The target was a PE family protein from Pseudonocardia.

Target sequence: MTAPNVGYARLLDHAQEGYVPVLTGRALAIDVERAREVVGRLEAVADEVGELHRQLSAVRIEPPANDDVSRNAAVQSARMVTAGRSYLSAWHQDIVTSIRALKQQIDDYVAADRGNAARA

Starting binder sequence: MKKEIPEKLLEKLEKAIEIARKFLKKMSKYIKAIEESDNKSSPAEKLLKLIQSEEVKKDFRKIIKLLKILQEFLAEHIEEYDDDDEEE

Predicted starting complex, target first:
């Protein structure tokens, strides 16, 4: 199956009109196996972000001494940890949402490709 | 941009993911330092600075952007295959 199989004279005109990125198998085909590997790597990133969020949530900040300097340092540290947790939570949610969407699109692409192959 | 070659899109995405994992490793080190340090303010500040840095934000935005481009490419190719199967 190649571009030349669309009527001889017509094929030559089409091949010269810059349909190459759309009509070439390399330009059109996605490597489904590699795309699924990328999804797996994204899932690992999501798991790592979630793990960091869990670890940070388990941190306990107490003043090392009963003086105002120690208590103020503990408050500052707690504020920073809380901010960090919030960022990690937001990132985790964004990545998970994106993974779910991409998985669905890959599944839809595979289903459509099988339908096209059935017509060959 | 929607017509970009999918092999190149996957390569860019893989590189951005690897960069993200390096940032996550550094964040893990700061979280461990917070747990182990008597002065937790310093490693907590370093963690927050890293999380809020332009480098980290840019990389995560790039991942999301590349995912959108890839999703659009997949959707477009489903449509193109259906149109190309028409007989005239």

All structures and binding effects described here, however plausible, were computed rather than measured.

The first mutant carried the binder swaps S28->A, I64->L and Q71->I; the predicted verdict was beneficial. On helix 3, I71 kept the glutamine's contacts with target L102 and Q105 and added A101, plausibly because a nonpolar side chain suited that patch. L64 settled against target D94, while A28 on helix 1 only grazed target L52. The pose shifted and binder F73 left target L28. No single swap could be credited, and all three were carried into the reference, the best design so far.

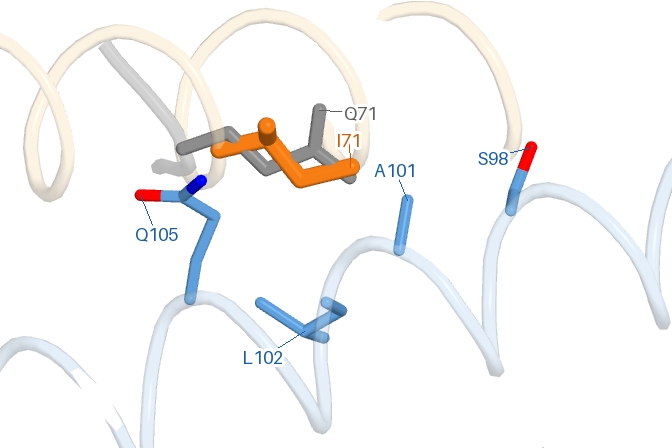
Q71->I beside target S98, A101, L102 and Q105, with the old side chain gray, the new one orange and target residues blue. In every panel, a dashed line is a polar contact in that particular model; the text follows the consensus of the predictions, so the two can differ.

Following L10->H and L48->V, predicted binding was sharply reduced. On helix 1, L10 had lain against target R34, A35 and V38, but histidine kept only R34. On helix 2, the shorter V48 held target M80 and lost A83 and Y87. The binder moved and its E14 lost a salt bridge to target R34. Both leucines probably supplied nonpolar packing that their replacements could not.

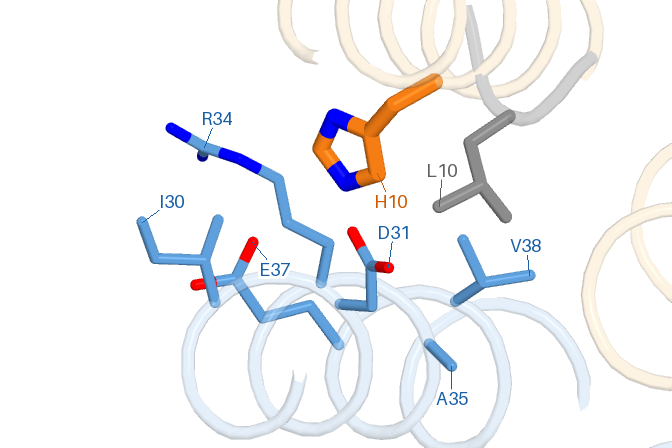
L10->H with target I30, R34, A35 and V38.

Once L64->Y and L70->D were made on helix 3, the modelled interaction was undermined. Y64 still rested on target D94, but D70 gave up the leucine's contact with target L102, and the pose shifted. A carboxylate facing a nonpolar side chain was the likelier cause, though the swaps were not separated.

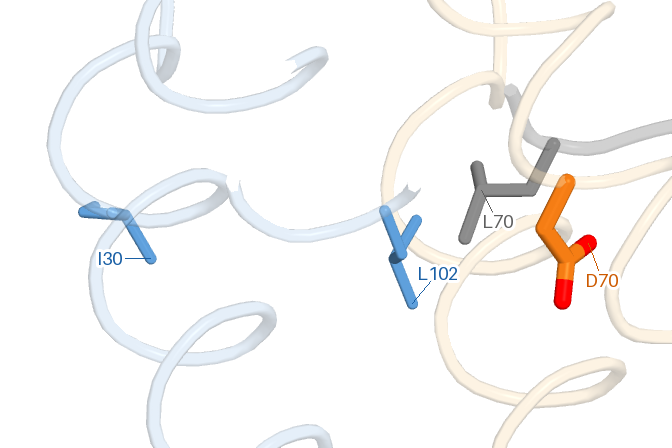
L70->D with target I30 and L102.

E14->W and L67->S, within the binding region, had a neutral influence on predicted binding. W14 traded the salt bridge to target R34 for packing along E37, V38 and R41. On helix 3, S67 only brushed target L42 and S98, which leucine had contacted firmly. The pose moved, and gains may have offset losses. The reference was kept.

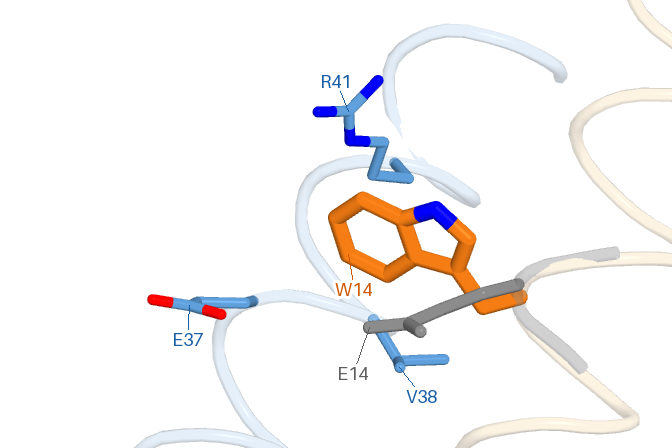
E14->W with target E37, V38 and R41, the old binder overlaid on the new pose.

The outcome of P6->K, E11->R and V56->I was a large loss of predicted binding. The contacts explained little: K6 still met target I30, I56 on helix 3 still met target W91, and R11 lost only a glancing touch with target R34. Two new positive charges at the start of helix 1, near that arginine, may have hurt, as may a larger side chain at 56.

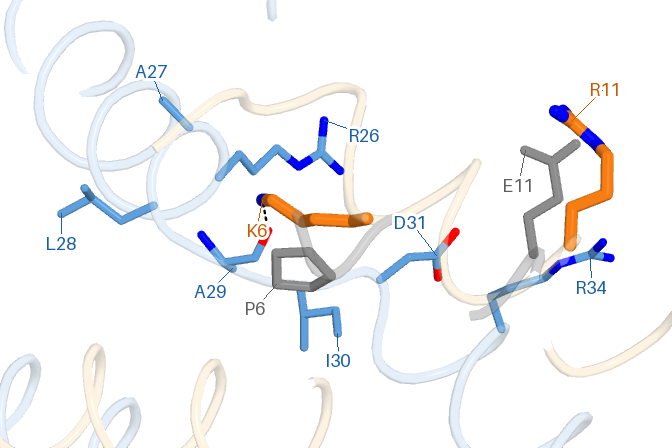
P6->K and E11->R beside target A29, I30, D31 and R34.

The pair R21->F and I78->V roughly matched the reference in the predictions and was not kept. On helix 1, F21 gave up a salt bridge to target E48 but lay against A44 and V45, so nonpolar contact may have substituted for the charge pair. V78, late in helix 3, retained target D108 and Y109.

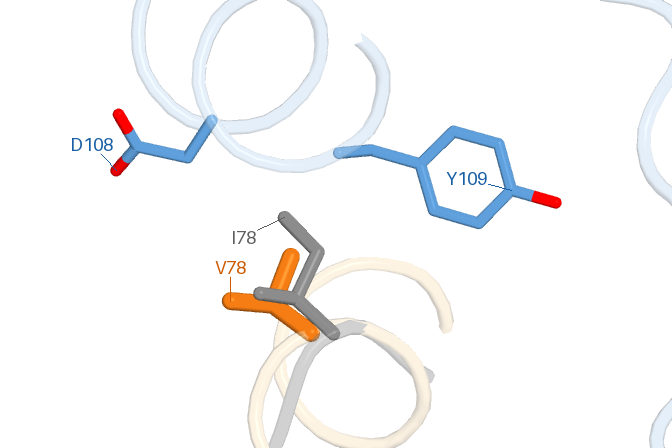
I78->V with target D108 and Y109, the old binder overlaid on the new pose.

The L13->K, V56->P and F73->Y mutant was assessed next; the predicted verdict was strongly detrimental. In the reference, these positions had contacted target V38, W91 and A29, respectively. The mutant could not be placed reliably, so its contacts were unknown. Lysine against a valine, or proline disrupting helix 3, could each have been responsible.

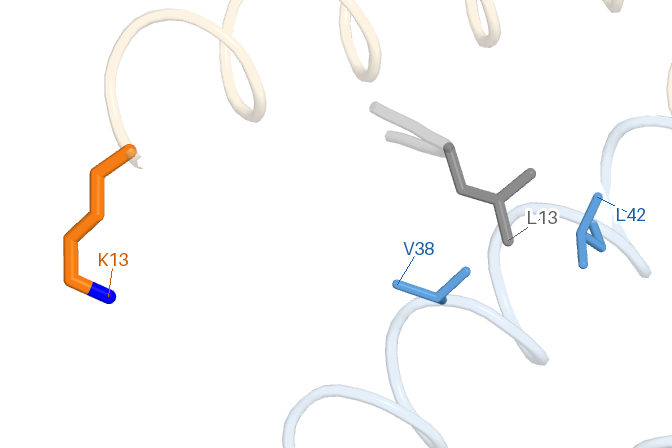
L13->K with target V38 and L42, the mutant overlaid on the reference pose.

Following A28->M and V56->I, computed binding fell steeply. M28 reached target L52 and Q55, more than alanine had, while I56 lost steady contact with target W91. The added contact may have amounted to crowding. However, V56->I had also appeared in an earlier large loss, which put it under suspicion too.

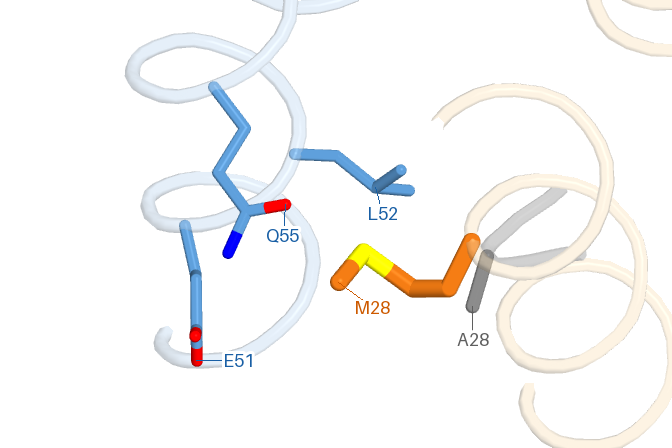
A28->M with target E51, L52 and Q55, the old binder overlaid on the new pose.

With L47->A and L74->F in place, the predicted interaction was weakened. A47 on helix 2 no longer reached target L56. On helix 3, F74 kept target I106 and Y109 and gained A35, but lost I30 and Q105. The pose shifted, and helix 2 also lost contacts with target S77 and M80. Too little bulk at one site and the wrong shape at the other were both plausible.

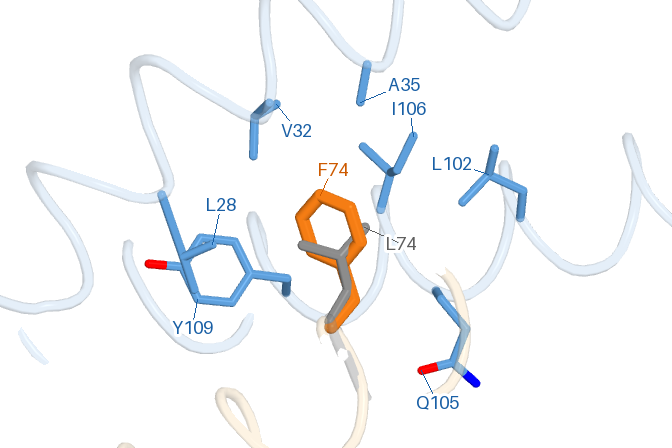
L74->F with target A35, Q105, I106 and Y109, the old binder overlaid on the new pose.

E11->A, L24->Y and I51->K strongly disfavored binding in the model. On helix 1, E11 had only grazed target R34, whereas L24 had sat among target V45, E48, V49 and L52. On helix 2, I51 had met target G84, Y87, L88 and W91. No dependable pose emerged, but a bulky ring and a charge in these largely nonpolar sites were the likely problems.

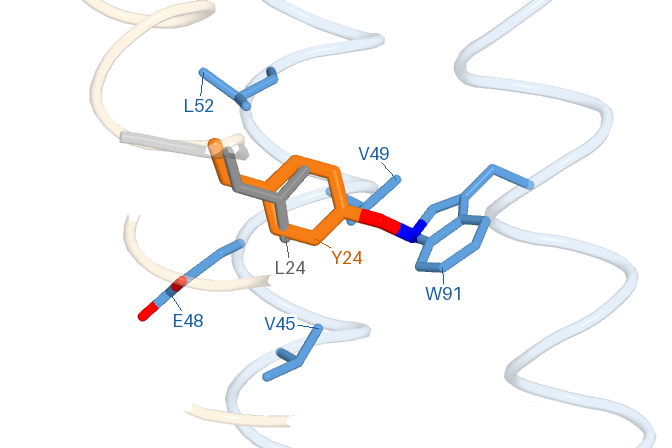
L24->Y with target V45, E48, V49, L52 and W91.

The result of S41->K and F73->W was a gain in predicted binding. K41 on helix 2 preserved the backbone hydrogen bond to target S77 and added packing against Q76. On helix 3, the larger ring of W73 extended from target A29 to I30 and Y109. Both appeared to widen the interface without displacing the binder, though their shares were unknown. This mutant became the reference.

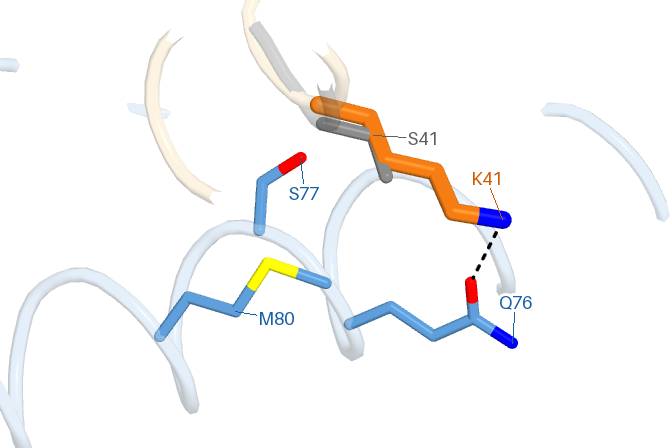
S41->K with target Q76, S77 and M80.

The set L13->K, L74->R and E86->Q was predicted to underperform the new reference by far. K13 lost target V38. R74 formed a salt bridge to target D31 but abandoned I30, Q105, I106 and Y109, and the binder shifted. Position 86, in the tail, made no steady contact either way. The new charge pair seemed poor compensation for the packing of two leucines.

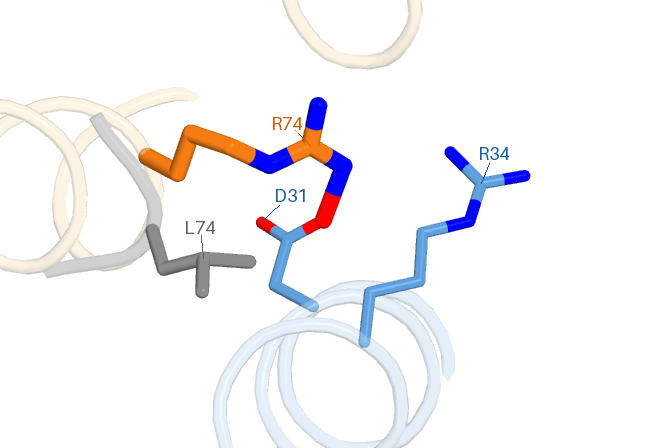
L74->R with target D31 and R34, the old binder overlaid on the new pose.

For the P6->A, E11->D and D83->K mutant, the computed verdict was inconsequential. A6 stayed against target I30, D11 formed a salt bridge to target R34, and the tail position 83 remained unengaged. Binder W73 lost target Y109. Proline was evidently not essential at 6, but the extra charge pair brought no net gain, and the reference stood.

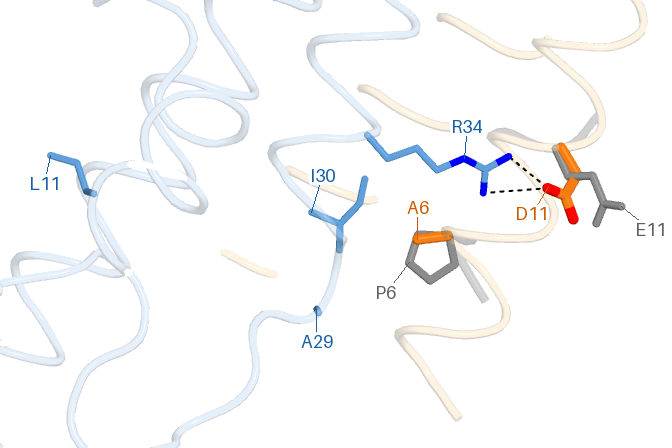
P6->A and E11->D with target A29, I30 and R34.

After E14->D and K57->Q, predicted binding was essentially unaltered. D14 kept the salt bridges to target R34 and R41 while losing the glutamate's packing on V38 and R41. Position 57 on helix 3 only skimmed the target around Y87, before and after. The shorter acid appeared sufficient, but neither swap was retained.

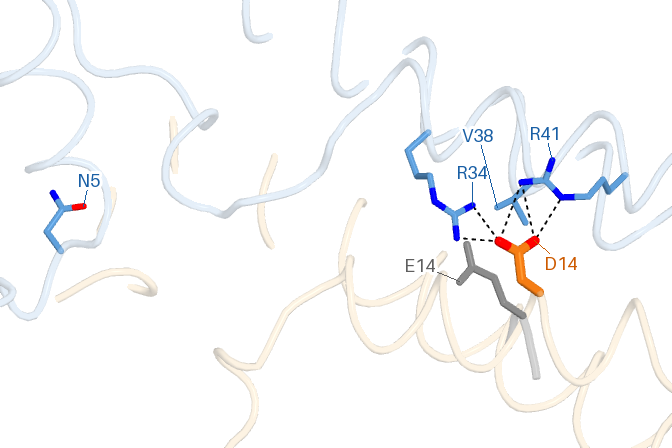
E14->D with target R34, V38 and R41.

Once A75->E, D83->E and D85->N were made, the modelled interaction stayed about as in the reference. Position 75 on helix 3 lost its backbone hydrogen bond to target Q105, while binder Y81 gained one to target D113, perhaps in compensation. The two tail positions had no steady contacts in either form. The reference remained unchanged.

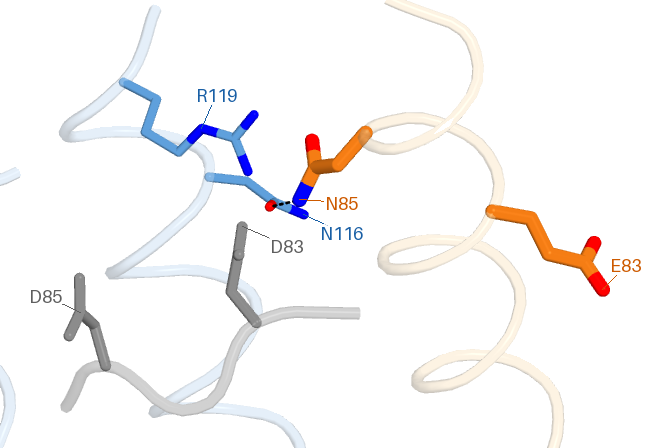
D83->E and D85->N with target N116 and R119, the old binder overlaid on the new pose.

I17->V, L74->R and I78->V together disfavored predicted binding. V17 on helix 1 kept target R41 and L42. R74 hydrogen-bonded to target Q105 but lost I30, I106 and Y109, and in the shifted pose V78 lost its contacts too. Since I78->V had been tolerated in an earlier mutant, the arginine was the stronger suspect.

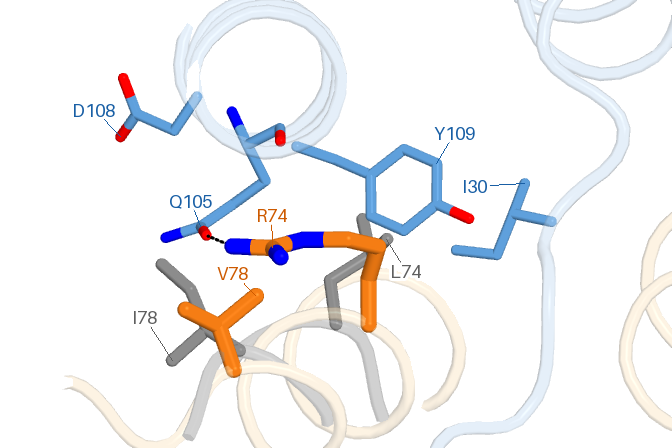
L74->R and I78->V with target I30, Q105, D108 and Y109, the old binder overlaid on the new pose.

The outcome of L10->K and V56->L was a severe loss of computed binding. L56 still met target W91, but K10 left target I30, R34, A35 and V38 and only grazed E37. The binder moved, and its E14 again lost target R34. The resemblance to the L10->H mutant suggested that this site needed a nonpolar residue, although the swap at 56 may have contributed.

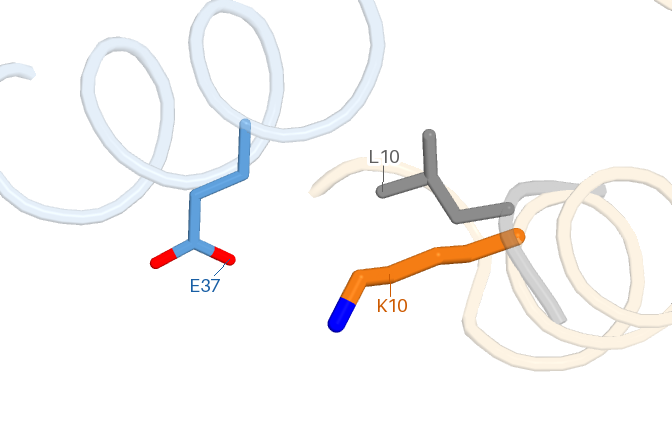
L10->K with target E37, the old binder overlaid on the new pose.

The pair E14->D and Y81->M was predicted to stand level with the reference and was not adopted. D14 again held both target arginines, R34 and R41. Just past helix 3, M81 exchanged the tyrosine's contact with target N116 for Y109, A112 and D113, and binder D85 gained a salt bridge to target R26. Extra contacts at this edge seemed to matter little.

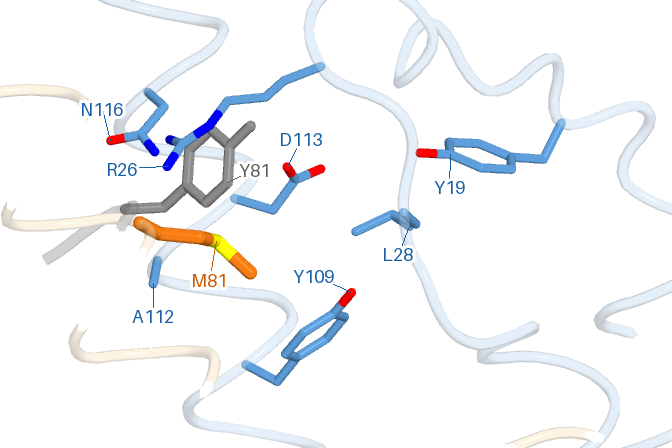
Y81->M with target Y109, A112, D113 and N116.

The best design overall was the S41->K and F73->W mutant, which also carried S28->A, I64->L and Q71->I. It was predicted to bind better than the start, with a confidently modelled interface.

Final binder sequence: MKKEIPEKLLEKLEKAIEIARKFLKKMAKYIKAIEESDNKKSPAEKLLKLIQSEEVKKDFRKILKLLKILIEWLAEHIEEYDDDDEEE

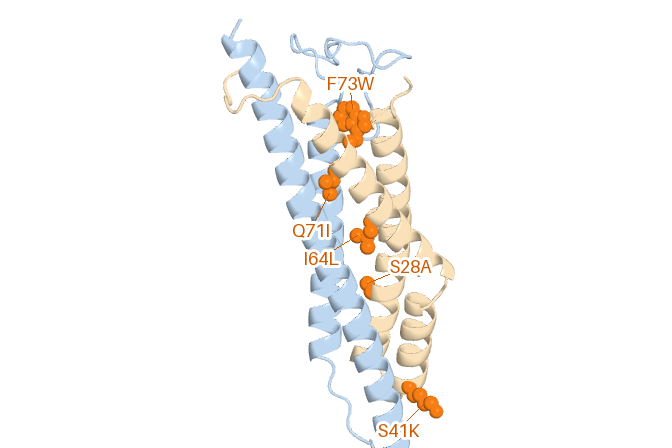
The whole final complex, with the target pale blue, the binder pale orange and side chains that differ from the start as orange spheres.

Taken together, the predictions favored nonpolar side chains along all three binder helices, though every inference came from combined swaps. Helix 1 used L10 and L13 against target V38, and L24 against target V49 and L52. Helix 2 placed L47, L48 and I51 on target L56, M80, Y87 and W91. Helix 3 set V56 on target W91, L70 and I71 on target L102, and L74 among target I30, I106 and Y109. The favored combinations also included a small residue at 28, leucine at 64, lysine at 41 and tryptophan at 73.

Either acid served at binder position 14, facing target R34 and R41, and positions 14, 21, 67, 81 and the tail tolerated change. The predictions argued against charged or polar residues at 10, 13, 51, 70 and 74, larger rings at 24 and 74, and trimming 47 or 48. Every mutant that replaced V56 fared far worse, so valine remained the safer choice there. New salt bridges did not appear to repay lost nonpolar packing.